Side-chain replacements in a nanobody against a bacterial peroxiredoxin

The target was a bacterial thioredoxin-dependent peroxiredoxin.

Target sequence: MTLVGQPLPTFALQDDQGRTVTSGDLKGRWTVLYAYPKDSTPGCTTEACDFRDAWSRLETLGATVYGISRDSLKSHQNFIAKQNLPFRLLSDPEATLLKALGAYGPKLLYGKQVEGVIRSTYLIDPQGLIRHTWPKVSVKGHVQEVIEWLLKNK

Starting nanobody sequence: QVQLVESGGALVQPGGSLRLSCAASGFTFSSHMSSWYRQAPGKEREWVAAIFYINGSTSYEDSVKGRFTISRDDARNTVYLQMNSLKPEDTAVYYCARPRSPYTYAIYYWGQGTQVTVSS

This is the structural model for those sequences.
């Protein structure tokens, strides 16, 4: 079963400013929705900063960015401010959208199996359909892969 | 039309305190947050502190945490930066900033800056 070609799962989640963002609000432009484990950790900071540094290129390609994690609004606000992030972060504390995307499940952490957010990225077209996924992301080079996909396929 | 005006910068000895003010006018939409930045001679502008209006949450750059406090006065549309235990490395021009858009943090309005000098 593949997510590609399917509508983004319906959701209503708060962003870092307390605004409710719905799946319908993403229509009309491309969206890079990237799932990450936790605010202000090294890998998640590198990933967020890579998207920040590519922001104007993504905007030129007609795409915006949302990050999603289980963190609180306060945690997101601190992360945005400290890293000067130009995009909004969605709070999914119950992992509802994350589970629907397959971005939450068993993973190894320091040799132990735990449940958690799986680093992943989803490209959603202006009609709200998922057009590409990275179901398990390695941060190095990832944002460039997203840009190259958009250049080739949109 | 939109203006941010900083004030309160001064020459102060190490260990001293200053309170900076940033008065805002001319906005046609509610701001989501306000920030303070600083720029030391020969360095890039760096973030210092932020306050988010929806919940009053504050965030600080590590080197100022515990010494600086950002706050706001909504009735006067003014944001403050209380700076205590000042050090020579705090010497900089301090700027306040607010996002230009209610939807992203990509572009800011900036004030003209106020000079803070910490020197014996």
């Amino acid at each position: 079963m593949t997510l590609v070609g399917q509508p983004l799962p319906t959701f209503a989640l708060q962003d870092d400013q307390g605004r409710t963002v719905t799946s319908g609000d993403l229509k009309g432009r491309w969206t890079v929705l990237y799932a990450y484990p936790k605010d202000s950790t090294p890998g998640c900071t590198t990933e967020a900063c890579d998207f920040r540094d590519a922001w104007s290129r993504l905007e030129t390609l007609g795409a915006t960015v949302y990050g999603i994690s289980r963190d609180s609004l306060k945690s997101h606000q601190n992360f945005i401010a400290k890293q000067n992030l130009p995009f909004r972060l969605l709070s999914d504390p119950e992992a509802t959208l994350l589970k629907a995307l397959g971005a939450y499940g068993p993973k190894l952490l320091y040799g132990k199996q735990v449940e958690g957010v799986i680093r992943s990225t989803y490209l959603i077209d202006p009609q709200g359909l998922i057009r590409h996924t990275w179901p398990k992301v390695s941060v190095k080079g990832h944002v460039q892969e997203v840009i190259e996909w958009l250049l080739k396929n949109k | 039309q939109v203006q941010l005006v900083e004030s309160g910068g001064a020459l102060v000895q190490p260990g001293g305190s200053l309170r900076l003010s940033c008065a805002a006018s001319g906005f046609t939409f509610s701001s989501h947050m306000s920030s303070w930045y600083r720029q030391a001679p020969g360095k890039e502008r760096e973030w210092v502190a932020a306050i988010f209006y929806i919940n009053g949450s504050t965030s600080y750059e590590d080197s100022v945490k515990g010494r600086f406090t950002i706050s706001r006065d909504d009735a006067r549309n003014t944001v403050y930066l209380q700076m205590n235990s000042l050090k020579p490395e705090d010497t900089a021009v301090y700027y306040c900033a607010r996002p230009r858009s209610p939807y992203t943090y990509a572009i800011y309005y900036w004030g003209q800056g106020t000079q803070v000098t910490v020197s014996s």

All structures and changes in binding were predicted by a computational model, and none was measured.

1. The starting nanobody served as the first template. F52L replaced its Phe52, in CDR2, which rested against the target's Gln77 and Ala81. With F52L, predicted binding fell sharply, and the template was kept. The variant could not be placed reliably on the target, so its contacts were unknown. Leucine may have been too small to cover the helical surface beneath the flat ring.

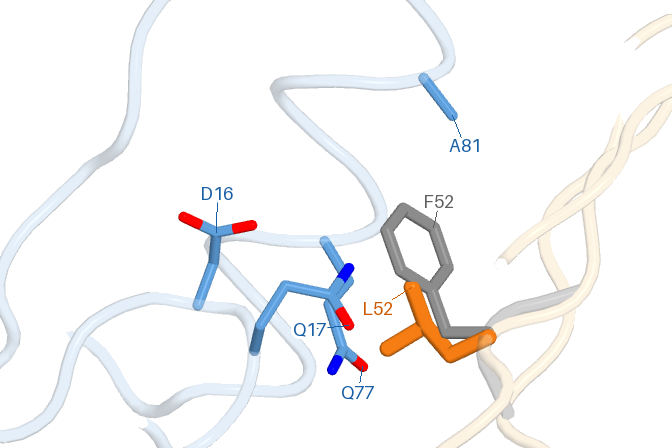
F52L is overlaid on the template's pose, with the old side chain gray, the new one orange, and target residues Asp16, Gln17, Gln77 and Ala81 blue. Only one of the repeated predictions is pictured each time, with dashes for its possible hydrogen bonds; the description keeps to bonds found in a majority of the models.

2. I107Y changed a CDR3 isoleucine that had no lasting contact with the target. In this model, the replacement appeared to leave the nanobody better at binding, and the design became the template. Tyr107 formed a hydrogen bond to the target's Glu59, and the binder's Thr104 gained one to the backbone of target Pro86. The longer, hydroxyl-tipped side chain probably helped by reaching a polar partner unavailable to isoleucine.

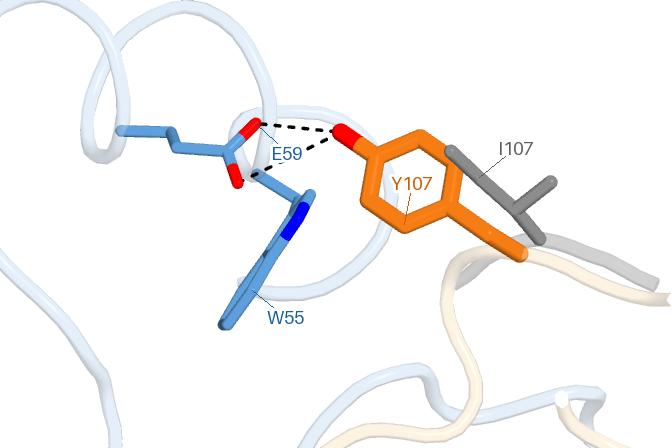
I107Y is shown with target residues Trp55 and Glu59.

3. F52R+Y105R+Y108E exchanged three aromatic binder residues for charged ones. Phe52 had covered target Gln77 and Ala81, and Tyr108 in CDR3 had grazed Asn84. Tyr105, also in CDR3, had lain against target Asp16, Gln17, Ile80, Pro86 and Arg88, with hydrogen bonds to the first two and a backbone-to-backbone bond with Pro86. In this variant, the modelled association was far weaker than in the template, which was retained. No dependable pose emerged. The loss of ring packing was a plausible cause, although no single replacement could be blamed.

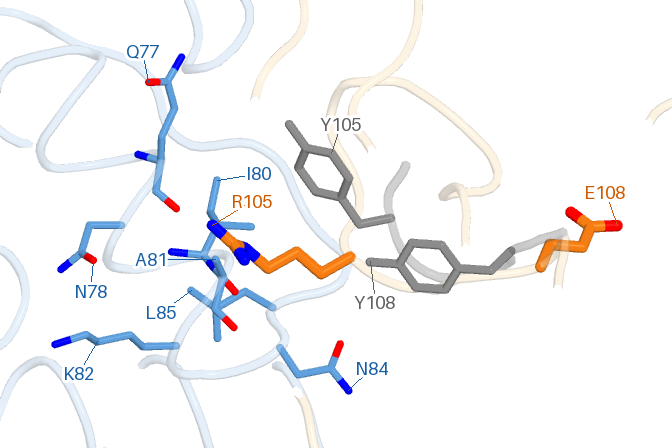
Y105R and Y108E are overlaid on the template's pose near target residues including Ile80, Ala81, Asn84 and Leu85.

4. F52Y added a hydroxyl to the CDR2 ring lying on target Gln77 and Ala81. Computed binding went down steeply, and the replacement was dropped. Tyr52 touched Gln17 and Gln77 but no longer Ala81. Elsewhere, the binder's His32 and Ile54 lost their packing with target Gln17, and its Trp47 left Lys82, while Ile54 met Arg19 and the Thr58 backbone bonded to Lys74. Making room for the polar hydroxyl seemed to have disturbed the surrounding fit.

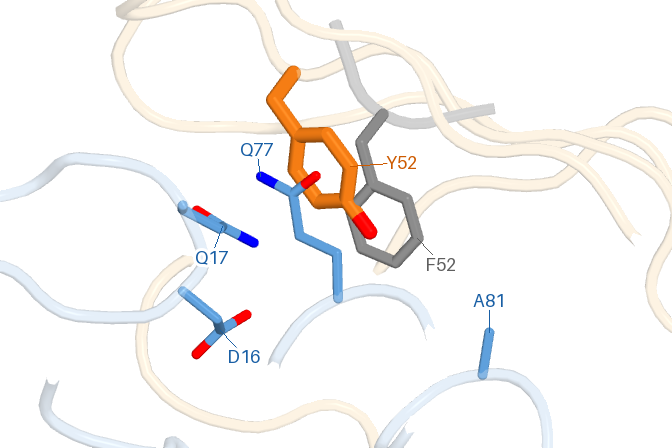
F52Y is shown with target residues Asp16, Gln17, Gln77 and Ala81.

5. S57N replaced a CDR2 serine that was hydrogen-bonded to target Gln77. In the model, S57N appeared to improve binding, and it was carried forward. Asn57 kept the bond to Gln77, added one to Asn78 and leaned on Lys74. An amide reaches further than a serine hydroxyl and has separate donor and acceptor groups, which probably suited this polar face of the target helix.

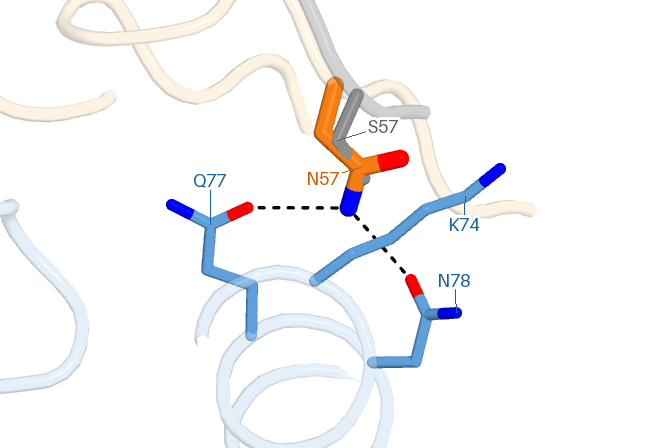
S57N is shown with target residues Lys74, Gln77 and Asn78.

6. Y105I removed the CDR3 ring that spanned the target's Asp16, Gln17, Ile80, Pro86 and Arg88. In the Y105I variant, the predicted interaction was much weaker than in the template, which stayed in place. Ile105 packed only against Ile80 and Leu85 and made none of tyrosine's hydrogen bonds. The binder's Pro102 and Tyr107 lost their bonds to target Arg88 and Glu59, although its Tyr103 and Tyr108 gained bonds to Arg88 and Asn84. A short, branched side chain apparently could not bridge the two target loops.

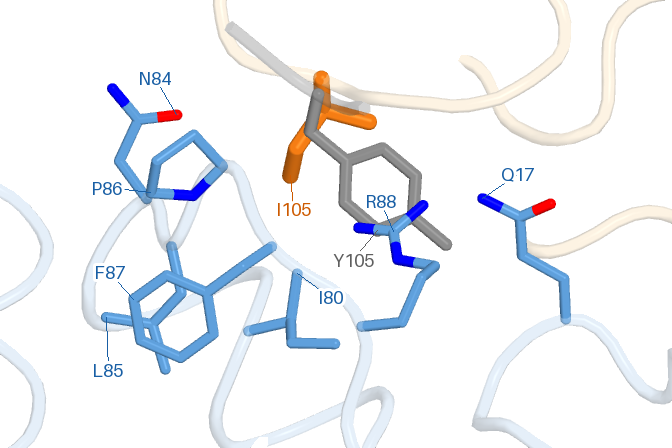
Y105I is shown with target residues including Gln17, Ile80, Leu85, Pro86 and Arg88.

7. I54P+N57Q+Y107H altered the binder's Ile54 in CDR2, which touched target Gln17; Asn57, which engaged Lys74, Gln77 and Asn78; and Tyr107, which bonded to Glu59. Predicted binding dropped greatly, and none of the three was kept. The model found no reliable arrangement for the complex. Proline may have strained CDR2, or the other two residues may have misplaced their polar groups, but these effects could not be separated.

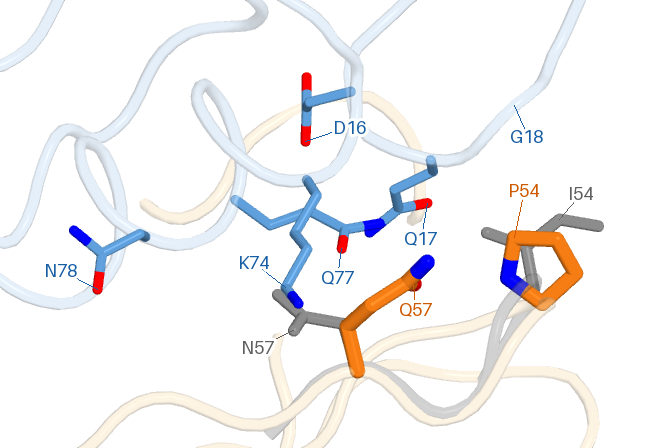
N57Q and I54P are shown with target residues including Gln17, Lys74, Gln77 and Asn78.

8. Y105V put a small aliphatic residue in place of the tyrosine that bonded to target Asp16, Gln17 and Pro86 and lay against Ile80 and Arg88. In this model, it appeared to leave the nanobody far worse at binding, so the template stood. Val105 only brushed Ile80, Asn84, Leu85, Pro86 and Arg88. The binder's Tyr103 picked up contacts with target Gln17, Arg19 and Arg88, but its Pro102, Ala106 and Tyr107 each lost one. As with isoleucine, CDR3 seemed to rearrange around a space it could not fill.

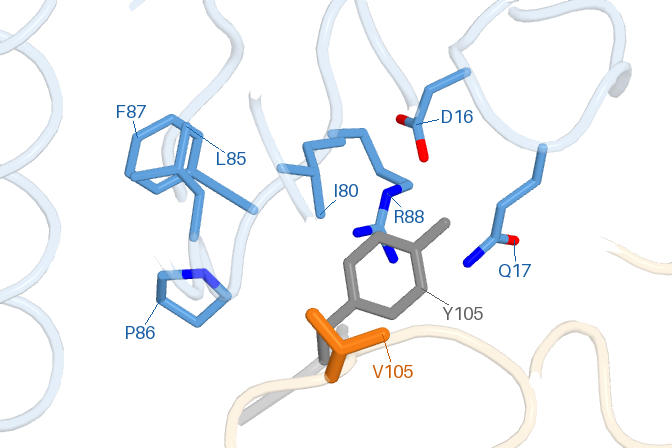
Y105V is shown with target residues including Asp16, Gln17, Ile80, Pro86 and Arg88.

9. H32P+I54V+Y107L changed one residue in each CDR. His32 had rested on target Gln17 and bonded to it and to Arg19, Ile54 had also touched Gln17, and Tyr107 had bonded to Glu59. In this variant, the computed association was stronger than in the template, and all three replacements were adopted. Pro32 and Val54 both packed against Gln17, Leu107 had no stable partner, and the binder's Tyr103 backbone gained a bond to target Arg88. Since several hydrogen bonds disappeared, the contacts did not readily explain the gain, and no replacement could be credited alone.

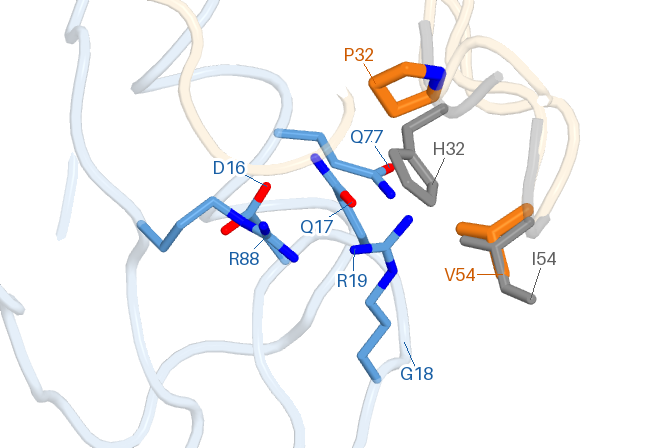
I54V and H32P are shown with target residues including Asp16, Gln17 and Arg19.

10. N57S restored serine where the binder's asparagine contacted target Lys74, Gln77 and Asn78. Predicted binding stayed about level, and the template kept Asn57. Ser57 bonded only to Gln77, and the binder's Phe52 lost its contact with target Ala81. The advantage of asparagine in design 5 therefore seemed to depend on the surrounding sequence, for reasons the contacts did not reveal.

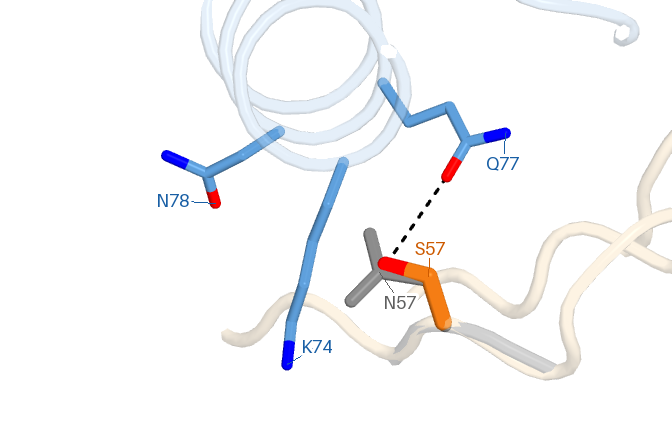
N57S is shown with target residues Lys74, Gln77 and Asn78.

11. P102L replaced a CDR3 proline whose backbone bonded to target Gln17, Arg19 and Arg88. In the model, P102L appeared to leave binding neither better nor worse, and it was not adopted. Leu102 kept the bonds to Gln17 and Arg88, while the binder's Thr104 traded packing against target Trp55 for a bond to the Pro86 backbone. The position probably tolerated the change because it acted through its main chain.

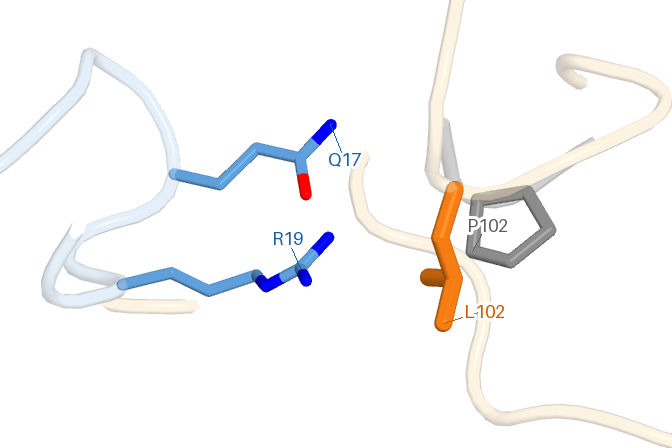
P102L is shown with target residues Gln17 and Arg19.

12. N57D turned the CDR2 amide that met target Lys74, Gln77 and Asn78 into a carboxylate of similar size. In the N57D variant, the expected interaction was far weaker than in the template, which was unchanged. Asp57 still lay against Lys74 but formed no salt bridge and lost both hydrogen bonds. Unlike asparagine and serine, charged aspartate cannot donate a side-chain hydrogen bond and is costly to remove from water, which likely explained the loss.

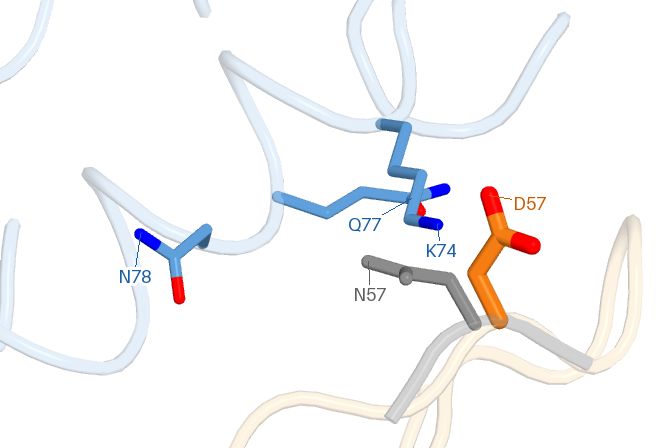
N57D is shown with target residues Lys74, Gln77 and Asn78.

13. A50F enlarged a CDR2 alanine that only just reached target Ala81. Modelled binding went down markedly, and alanine was retained. Phe50 packed against Gln77, Asn78 and Ala81, but the binder's Trp47 and Phe52 both lost Ala81, and its Ser59 lost a hydrogen bond to Asn78. The added ring appeared to crowd out neighbours that already fitted the target helix.

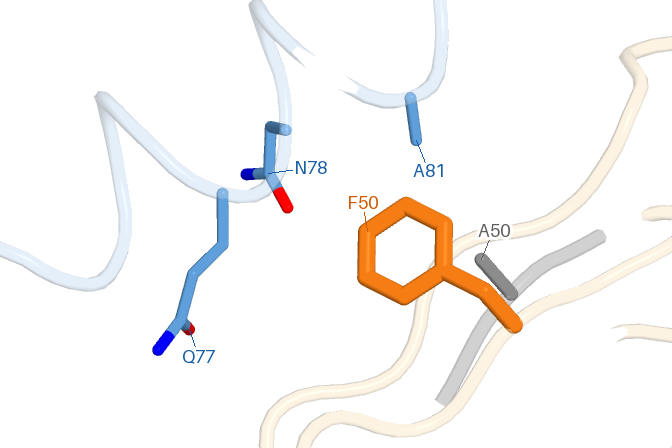
A50F is shown with target residues Gln77, Asn78 and Ala81.

14. F52V+N55D+A106V changed the binder's Phe52, which covered target Gln77 and Ala81; Asn55 in CDR2, which bonded to Gln77; and Ala106 in CDR3, which touched target Trp55. In this model, the combination appeared to make binding much worse, and it was set aside. Asp55 and Val106 kept the earlier contacts, but Val52 reached only Gln77. The nanobody also shifted, and its Tyr105 lost the bond to Asp16 and the packing against Gln17. Losing the ring at position 52 was a plausible cause, given F52L, although it was not isolated here.

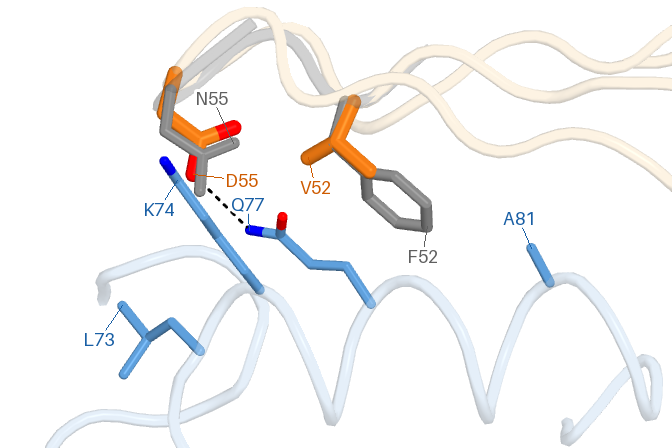
F52V and N55D are shown with target residues Leu73, Lys74, Gln77 and Ala81.

15. Y105W replaced the CDR3 tyrosine that bonded to target Asp16, Gln17 and Pro86 and rested on Ile80 and Arg88. In the Y105W variant, predicted binding was about as strong as in the template, which kept tyrosine. Trp105 preserved the packing with Gln17, Ile80 and Arg88 and the backbone bond to Pro86. The bonds to Asp16 and Gln17 disappeared, as did the contact of binder Pro32 with Gln17. Set beside isoleucine and valine, this suggested that a broad aromatic surface mattered more than the hydroxyl.

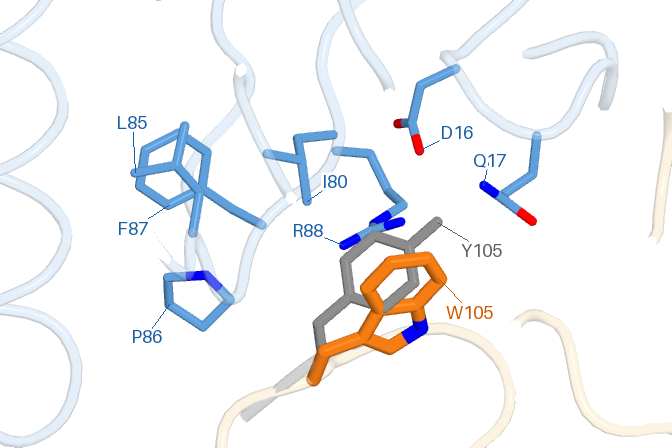
Y105W is shown with target residues including Asp16, Gln17, Ile80, Pro86 and Arg88.

16. S34T+F52W+G56D replaced the binder ring on target Gln77 and Ala81, together with Ser34 in CDR1 and Gly56 in CDR2, neither of which consistently touched the target. Computed binding held roughly steady, and the template was kept. Trp52 lay against Gln77 and Ile80, while Thr34 and Asp56 remained unengaged. The binder's Tyr105 gained packing with target Asp16, and its Tyr103 lost the bond to Arg88, changes that may have offset each other.

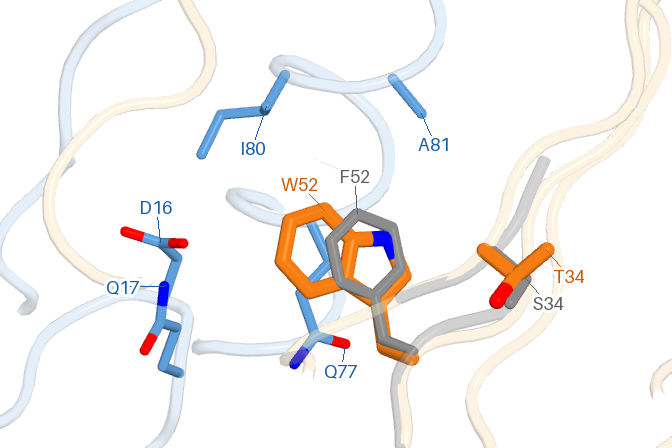
F52W and S34T are shown with target residues including Gln17, Gln77, Ile80 and Ala81.

17. F52W alone enlarged the CDR2 ring that covered target Gln77 and Ala81. In the model, it appeared to leave the nanobody no better or worse at binding, and Phe52 was retained. Trp52 packed against Gln77 and Ile80 and bonded to the Gln77 backbone, while binder Tyr103 again lost its bond to Arg88. Tryptophan seemed to supply the flat surface that leucine lacked without the disturbance caused by tyrosine.

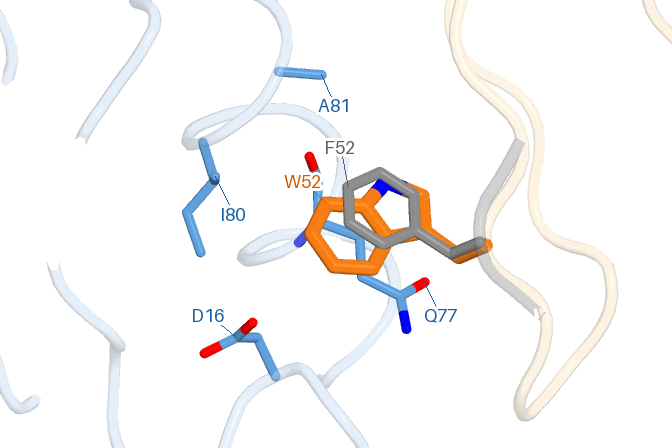
F52W is shown with target residues Asp16, Gln77, Ile80 and Ala81.

The best design overall was design 9, which carried H32P+I54V+S57N+I107L relative to the starting nanobody and was predicted to bind far better, with a confidently modelled interface.

Final sequence: QVQLVESGGALVQPGGSLRLSCAASGFTFSSPMSSWYRQAPGKEREWVAAIFYVNGNTSYEDSVKGRFTISRDDARNTVYLQMNSLKPEDTAVYYCARPRSPYTYALYYWGQGTQVTVSS

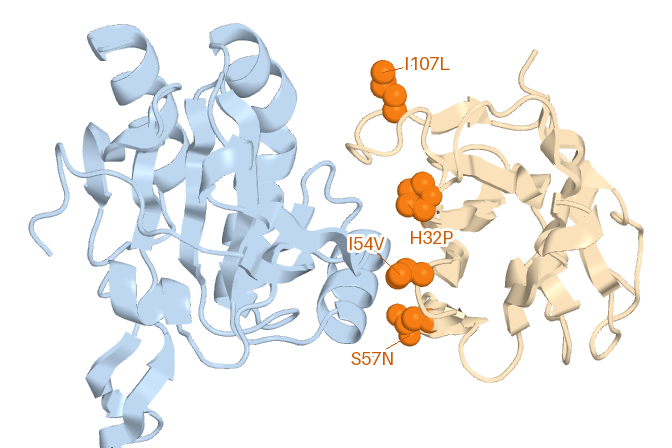
The final complex is shown with the target pale blue, the binder pale orange, and the side chains that differ from the start as orange spheres.

The predictions favored two aromatic anchors on the binder: phenylalanine or tryptophan at position 52, against the target helix at Gln77, and tyrosine or tryptophan at 105, between the target loops bearing Gln17 and Pro86. Along the helix they favored a small residue at binder position 50 and a neutral hydrogen-bond donor, asparagine or serine, at 57. The binder's Trp47, Asn55 and Ser59 completed that face, with a salt bridge from its Asp62 to target Lys82. In CDR3, positions 102 and 103 bonded through the backbone, while Thr104 and Ala106 rested on target Trp55. The binder's Pro32, Val54 and Leu107 were supported only as a group. The predictions disfavored aliphatic residues at either anchor, tyrosine at 52, a bulky ring at 50 and aspartate at 57.